# Fitting a nanobody to an acidic, ring-rich site on alkylmercury lyase

How do you grip a surface that is both greasy and charged? This site on alkylmercury lyase from Halorussus mixes aromatic rings and prolines with acidic side chains. A binder has to cover the nonpolar parts while leaving the charges either wet or suitably partnered.

The target sequence: MSEPDSANVESSGEPSDVESNETESSDRPNTTGRNDAAPVEERRLRPEVAENLRTLFGTDDRPETFGGWLDTLAETFGDDWPPAVPELCHDEDGRHRAETDDETYRFVCVLDAVLLPFLVDESVEVRSAGPETGETVTSVVSQAGIETDPEDAVLSFGVASVEPGTEVTARLTYETMCPYIHAFPDRDAYEQWDERTDAPTTAMPLSDGFALARAMARV

The starting binder, a 121-residue nanobody: EVQLLESGGGLVQPGGSLRLSCAASGFTIDDDSMSWVRQAPGKGPEWVSGIFSWSFYIYYADSVKGRFTISRDNSKNTLYLQMNSLRAEDTAVYYCAKLKSMYYSLKIEYRGQGTLVTVSS

Modelled complex:
Amino acid sequence: MSEPDSANVESSGEPSDVESNETESSDRPNTTGRNDAAPVEERRLRPEVAENLRTLFGTDDRPETFGGWLDTLAETFGDDWPPAVPELCHDEDGRHRAETDDETYRFVCVLDAVLLPFLVDESVEVRSAGPETGETVTSVVSQAGIETDPEDAVLSFGVASVEPGTEVTARLTYETMCPYIHAFPDRDAYEQWDERTDAPTTAMPLSDGFALARAMARV
Amino acid sequence: EVQLLESGGGLVQPGGSLRLSCAASGFTIDDDSMSWVRQAPGKGPEWVSGIFSWSFYIYYADSVKGRFTISRDNSKNTLYLQMNSLRAEDTAVYYCAKLKSMYYSLKIEYRGQGTLVTVSS
């Protein structure tokens, strides 16, 4: 019987840096491309975002996930949800341009642009200028799906703090949320903007933003 | 409390024009979303046009686009509807409405007594 030699010496220094995550999509098969994402309702909210949603909507508990926030929308607005097209966050200087066959719209937040196909039942071309560099993210959105350029574009989702006890309105939700909901060409652009932003935000792939808009339309 | 007083209705021939006015009291029209709603004889109410305070968006029903113009004069606290190229199907009672600021889906909080527009063909 051969004897093992004891020549292995391992040095284990602790890693000094946290690498960028390596867990994107490699754990699950990609069966249908960009439009077959994991349920957005299960995506967790950052605690700071969730707390600001709690105070904005005046609920007892923080929504822990986007699904919890969608339940809050349904409870708050009931049969008045979803908004009609005129009730979206229109602004002539808005960063998010949405084109249908017949109309051109500009919105303060990208989520209203992505929601639009569910309100008008048309394909919509969206051109978004990022708030950090002005770089354009383009999307073609329909009820069936979204195509984005660049493919790994990111959506921010954020909420400013609100005085507890303030009555929620459509106007208040747009004033406190829309300035923090934008499209970015990549995560680095989002992170540069987020570092300067005066409210807590989180990010997701823009394709998950589509799934969120679809879920909002069906609340 | 809140009051909305419509005026300017009347009888007009097809292709004619009318200007409706809505004098508001009890609130400042610049702070709130306002709309015009009409109801034809024997029919349900129909949304015509709106101005939304928080987006400043102006909306028109497809049936009136290009013919009707909504506006407001904040110094007179008055909402207007300029109606051009009138058609028989525009015959209705026209109501000025203040929309709820809390809700979506064009919910009406207050409306006036209305002013009758008759377009004879």

Residues are numbered sequentially along each chain, without an antibody numbering scheme. All structures here are computed, not measured, as is every verdict on whether a swap helps binding.

Initially, the binder's CDR2 loop lies against target Pro86, His90 and Tyr174, while CDR3 reaches across Phe77, Asp80, Trp81 and Ala170. Each mutant is made from, and compared with, the best design so far: the baseline.

## Serine 101 to glutamate, serine 105 to arginine

Swapping these CDR3 serines for glutamate and arginine gives a much poorer predicted binder. In the baseline, Ser101 makes a backbone hydrogen bond with target Ala170, and Ser105 bonds to target Asp80 and Glu87. The mutant cannot be placed reliably on the target, so its contacts are unknown and neither swap can be singled out.

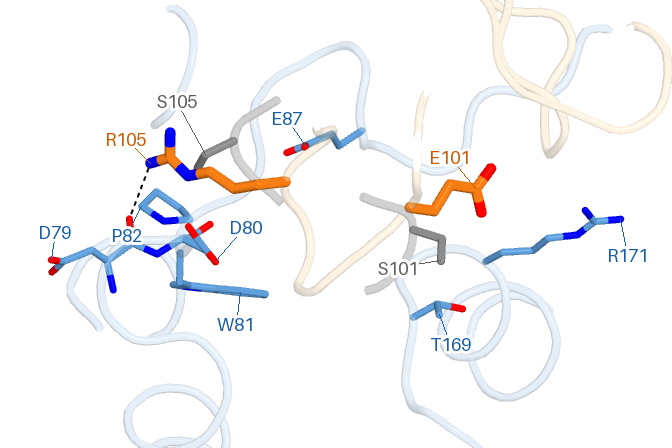
Serine 101 to glutamate and serine 105 to arginine near target Asp80, Glu87 and Arg171, with old side chains gray, new ones orange and target residues blue. Throughout, dashed lines are the polar contacts of just the one model drawn; only those that persist from model to model count as bonds in the text.

## Serine 101 to glutamate, tyrosine 104 to phenylalanine

With glutamate at 101 and phenylalanine at 104, the mutant is a poorer predicted binder. Binder Tyr104 nestles among target Phe77, Trp81, Pro83 and Tyr174 and hydrogen-bonds to Thr173. Phenylalanine keeps the ring and drops the hydroxyl, but the modelled complex is too uncertain to show whether that matters.

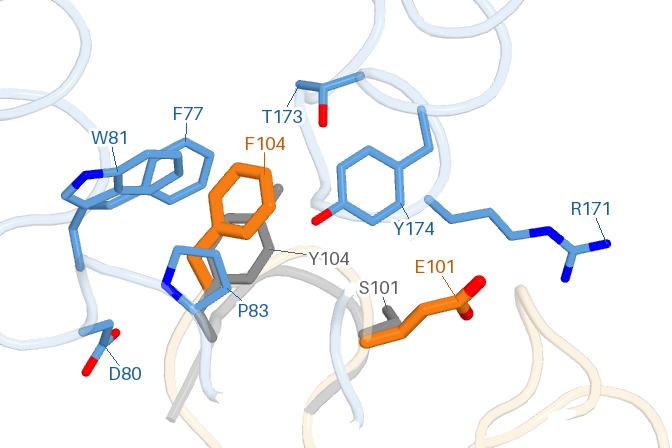
Serine 101 to glutamate and tyrosine 104 to phenylalanine, overlaid on the baseline pose near target Trp81, Arg171 and Thr173.

## Aspartate 31 to serine, tryptophan 54 to leucine

Serine at 31 in CDR1 and leucine at 54 in CDR2 make a poorer predicted binder. Asp31 only grazes target Arg171, whereas Trp54 rests against target Glu87, Arg171 and Tyr174. Losing the broad indole ring seems the likelier cost, though no dependable pose emerges to support that.

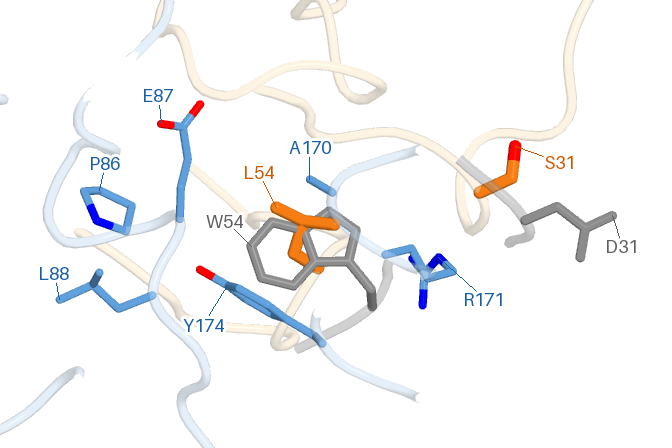
Aspartate 31 to serine and tryptophan 54 to leucine, with target Glu87, Arg171 and Tyr174.

## Tyrosine 104 to lysine

Lysine alone at 104 yields a poorer predicted binder, with no clear position on the target. A flexible, charged chain is probably a bad substitute for a ring among target Phe77, Trp81 and Pro83, even with acids nearby.

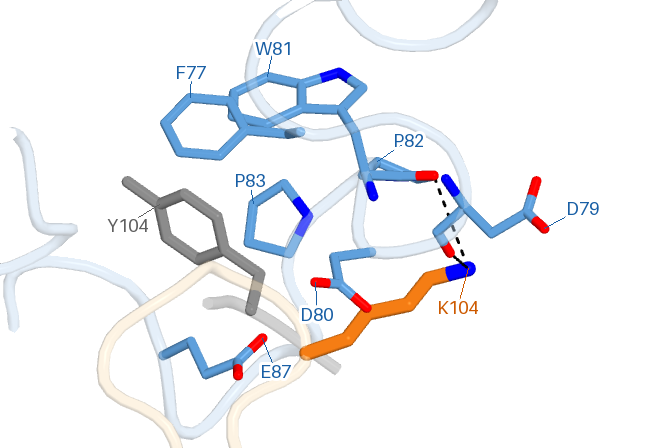
Tyrosine 104 to lysine beside target Phe77, Asp80, Trp81 and Pro83.

## Tyrosine 103 to histidine, tyrosine 104 to asparagine

This mutant, with histidine and asparagine replacing adjacent CDR3 tyrosines, is a far poorer predicted binder. Tyr103 had leaned on target Asp80, and Tyr104 had filled the aromatic patch. The new contacts are unresolved, but smaller polar side chains would plausibly leave that patch badly covered.

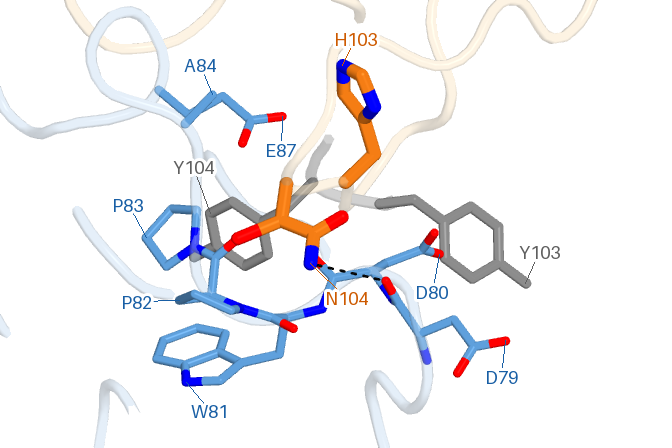
Tyrosine 103 to histidine and tyrosine 104 to asparagine near target Asp80, Trp81 and Pro83.

## Phenylalanine 52 to valine

Valine at 52 in CDR2 makes a much better predicted binder and becomes part of the baseline. Both old and new side chains touch target Pro86, and now binder Leu106 reaches that proline too. The smaller residue may let the loops settle more closely around it.

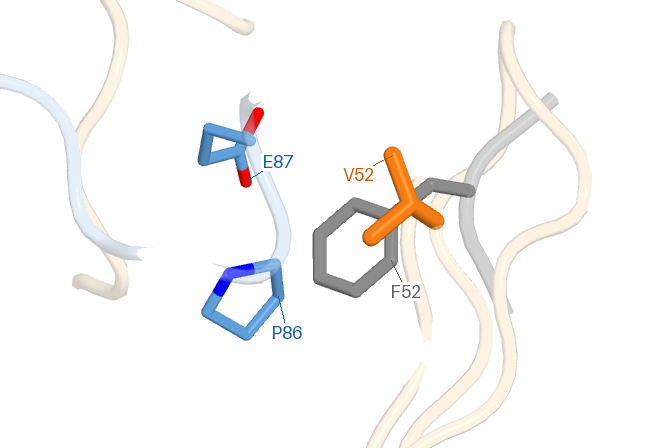
Phenylalanine 52 to valine beside target Pro86 and Glu87.

## Valine 52 to isoleucine, tyrosine 104 to phenylalanine

Isoleucine at 52 with phenylalanine at 104 gives a comparable predicted binder, so the baseline stays. Ile52 still meets target Pro86. Phe104 gives up the hydrogen bonds to target Thr173 and Ala84 but remains against Phe77, Trp81 and Pro83, suggesting that the ring matters more than the hydroxyl.

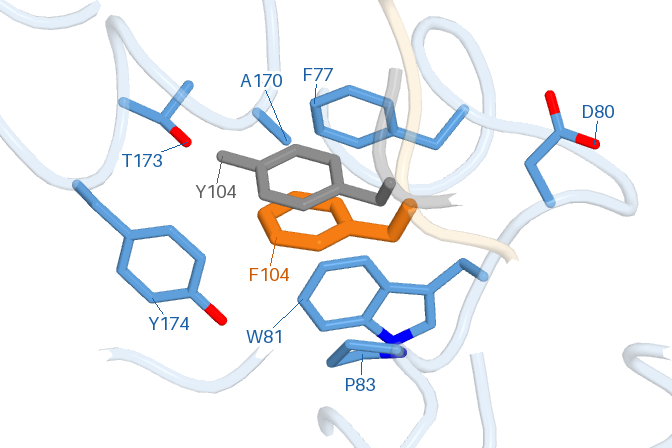
Tyrosine 104 to phenylalanine among target Phe77, Trp81, Pro83 and Thr173.

## Valine 52 to phenylalanine, serine 105 to threonine

Restoring phenylalanine at 52 while placing threonine at 105 produces a much poorer predicted binder. These residues still touch target Pro86 and Asp80, respectively, but binder Leu106 loses its packing against target Glu87, as does binder Lys107 against Asp80. Undoing the valine swap could explain the drop, leaving threonine's effect unclear.

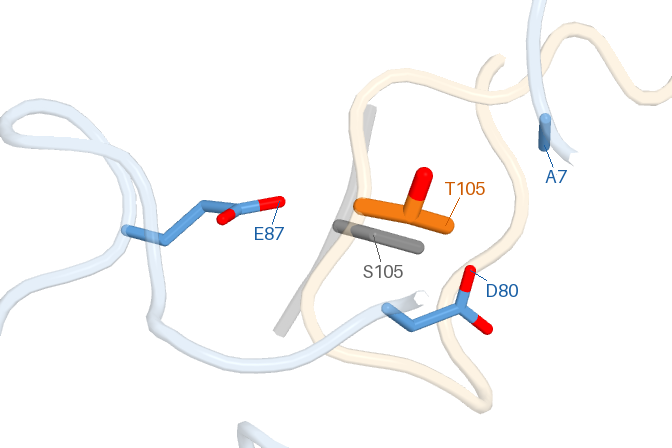
Serine 105 to threonine near target Asp80 and Glu87, with the old binder overlaid on the new pose.

## Serine 105 to glutamate

The mutant with glutamate at 105 is a far poorer predicted binder. Serine had hydrogen-bonded to target Asp80, and glutamate instead puts a negative charge beside that acid. The binder shifts, and its Leu106 loses contact with target Ala84. Charge repulsion is the likely cause.

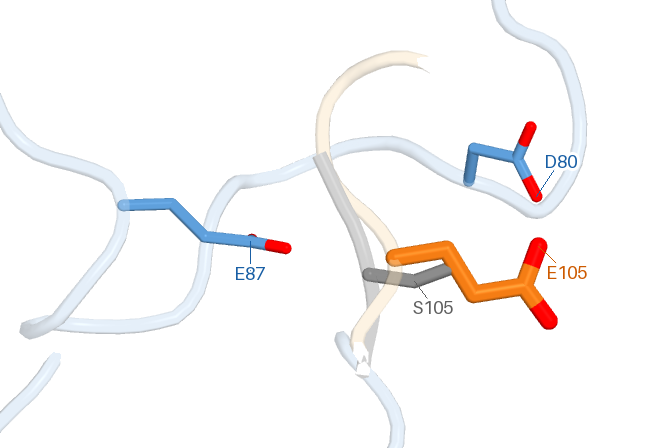
Serine 105 to glutamate near target Asp80 and Glu87, with the old binder overlaid on the new pose.

## Serine 55 to threonine, tyrosine 104 to phenylalanine

Together, threonine at 55 and phenylalanine at 104 make a better predicted binder, and both carry forward. In CDR2, Ser55 had only brushed target His90, while Thr55 sits against it. Phe104 keeps the aromatic patch and adds a backbone hydrogen bond to target Asp80. Threonine's extra methyl may improve the fit, but neither swap is tested alone.

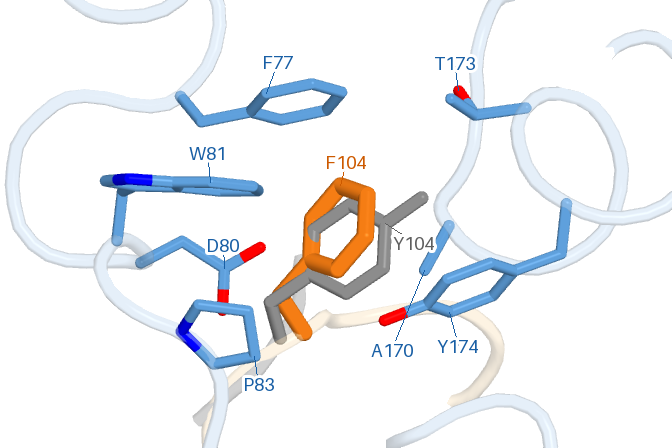
Tyrosine 104 to phenylalanine with target Phe77, Asp80, Trp81 and Tyr174.

## Serine 101 to glutamate, serine 105 to arginine

On this baseline, glutamate at 101 and arginine at 105 give a better predicted binder, and both are kept. Ser101 had no consistent partner here, whereas Glu101 hydrogen-bonds to target Thr169 and the backbone of Arg171. Arg105 stays against target Asp80 but trades serine's hydrogen bonds there for a bond to the Pro82 backbone. The binder repositions, bringing its framework Trp47 onto target Pro4.

The same pair was strongly unfavorable in the starting design. Presumably the intervening swaps at 52, 55 and 104 seat the loops in a way that accommodates the longer side chains.

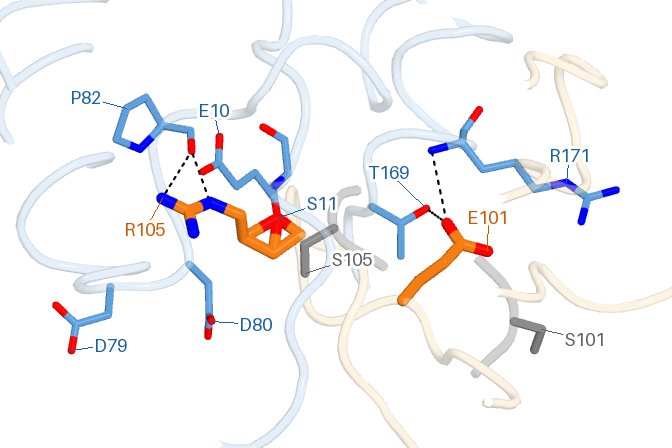
Serine 101 to glutamate and serine 105 to arginine with target Asp80, Pro82, Thr169 and Arg171.

## Valine 52 to methionine

Methionine at 52 makes a much poorer predicted binder. It still touches target Pro86, while binder Trp47 leaves target Pro4 and binder Tyr57 picks up target Tyr105. Those contacts hardly explain so large a drop. Taken with phenylalanine and isoleucine, the result suggests a preference for compact side chains branched near the backbone.

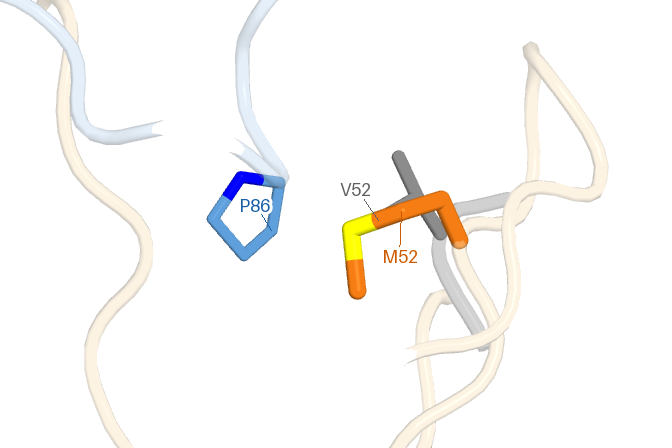
Valine 52 to methionine beside target Pro86.

## Tyrosine 57 to threonine, leucine 106 to tyrosine

Placing threonine at 57 in CDR2 and tyrosine at 106 in CDR3 yields a far poorer predicted binder. Tyr57 had covered target Pro86 and His90, and Leu106 had held target Glu87 through packing and a backbone hydrogen bond. The swaps might open a gap and cause crowding, respectively, but there is no trustworthy pose to check.

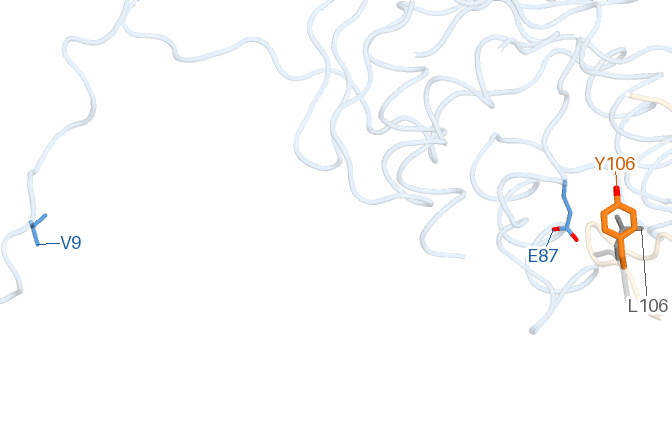
Leucine 106 to tyrosine near target Val9 and Glu87.

## Glutamate 101 to leucine, tyrosine 103 to leucine

With leucine at both 101 and 103, the nanobody is a much poorer predicted binder. Leu101 touches target Ala170 but cannot reproduce glutamate's side-chain hydrogen bonds. Leu103 keeps target Phe77 while losing tyrosine's contacts with Asp80, Glu167 and Ala170, and the pose moves. This part of the site seems to need more than nonpolar bulk.

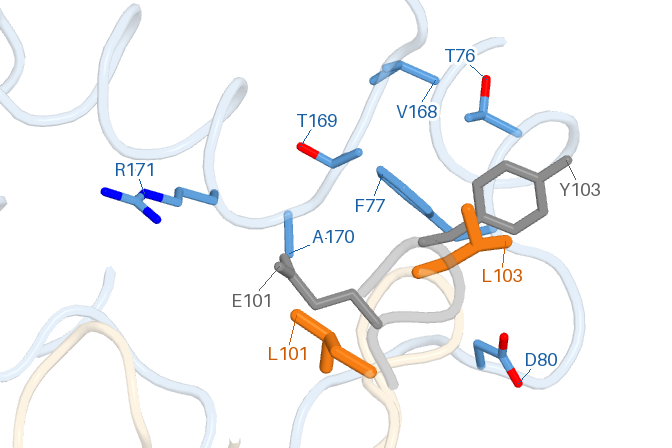
Glutamate 101 to leucine and tyrosine 103 to leucine near target Phe77, Thr169, Ala170 and Arg171.

## Tyrosine 57 to phenylalanine, phenylalanine 104 to valine

Phenylalanine at 57 with valine at 104 gives a poorer predicted binder. The ring at 57 retains target Pro86 and His90 and adds target Tyr105. Val104 still meets target Phe77, Trp81 and Pro83 but no longer reaches the target's Phe57, Val168 or Thr169. That lost coverage may outweigh a new salt bridge between binder Arg105 and target Glu87.

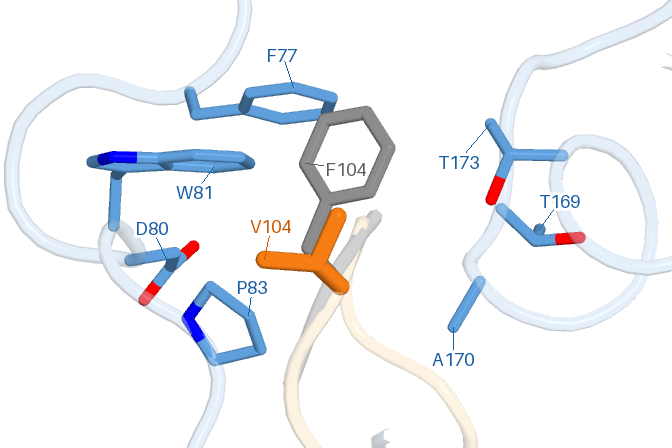
Phenylalanine 104 to valine among target Phe77, Trp81, Pro83 and Thr169.

## Threonine 55 to aspartate

Aspartate at 55 produces a far poorer predicted binder. It keeps threonine's contacts with target His90 and Tyr174 and even bonds to the His90 backbone, although binder Glu101 loses its bond to target Arg171. The contacts alone do not account for the size of the loss. Partly burying a charge on an already acidic target may cost more than the new bond repays.

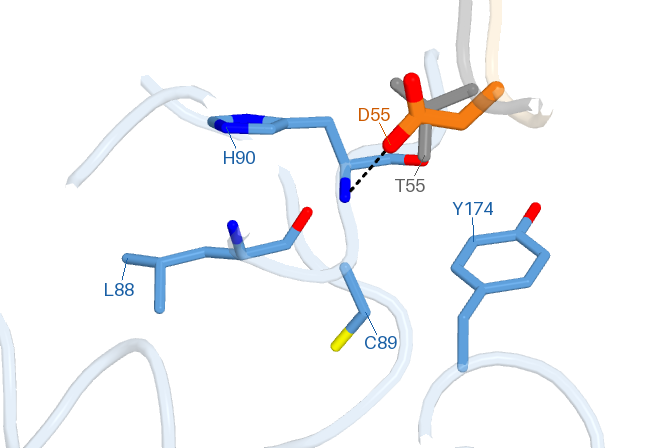
Threonine 55 to aspartate beside target His90 and Tyr174.

## Tyrosine 57 to phenylalanine, glutamate 101 to aspartate

Combining phenylalanine at 57 with aspartate at 101 makes a poorer predicted binder. The ring again keeps its contacts and adds target Tyr105. Asp101 merely skims target Arg171, without glutamate's bonds to that residue and Thr169. The charge is unchanged, so shorter reach is a plausible cause, though the swap at 57 may contribute.

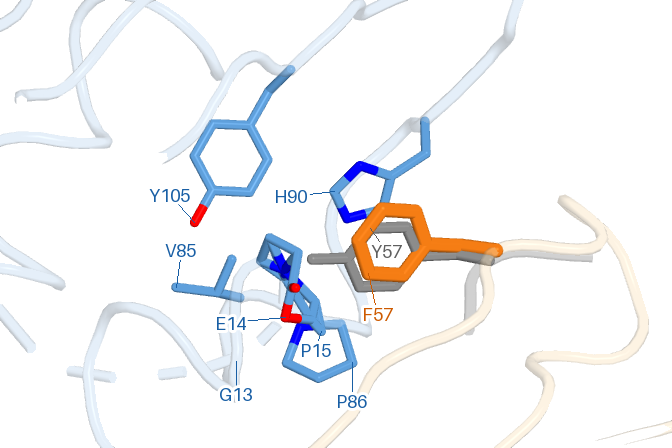
Tyrosine 57 to phenylalanine near target Pro86, His90 and Tyr105.

## The resulting nanobody

The best design carries phenylalanine 52 to valine, serine 55 to threonine, serine 101 to glutamate, tyrosine 104 to phenylalanine and serine 105 to arginine. It is a much better predicted binder than the start, with a confidently modelled interface.

Its sequence: EVQLLESGGGLVQPGGSLRLSCAASGFTIDDDSMSWVRQAPGKGPEWVSGIVSWTFYIYYADSVKGRFTISRDNSKNTLYLQMNSLRAEDTAVYYCAKLKEMYFRLKIEYRGQGTLVTVSS

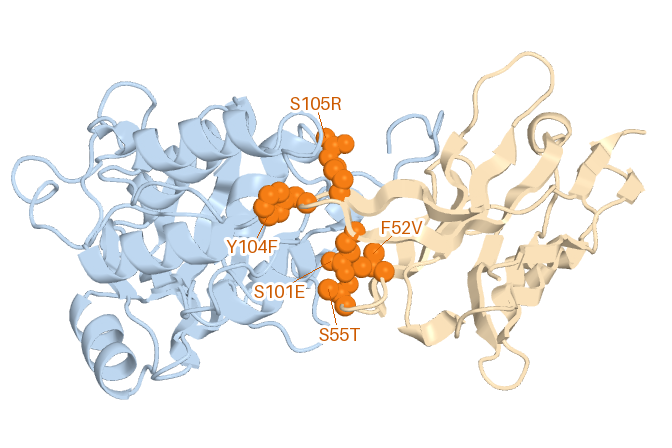
The final complex, with the target pale blue, the binder pale orange and the swapped side chains as orange spheres.

## What this target wants from a binder

In CDR3, the predictions favor an aromatic ring at 104, set among target Phe77, Trp81 and Pro83. Around it, binder Tyr103 spans target Phe77 and Glu167, Leu106 holds target Glu87, and Lys107 pairs with target Asp80. Glu101 and Arg105 reach polar partners on the target, though this pair helps only after the other swaps are in place.

In CDR2, they favor a compact, branched residue at 52 against target Pro86 and a small, neutral one at 55 against His90. The rings of binder Trp54 and Tyr57 appear worth keeping, although each was changed only alongside another residue.

The predictions argue against phenylalanine or methionine at 52, acids at 55 or 105, and losing the ring at 104. Less certainly, they also disfavor a side chain at 101 that is too short or too nonpolar to hydrogen-bond with target Thr169 and Arg171.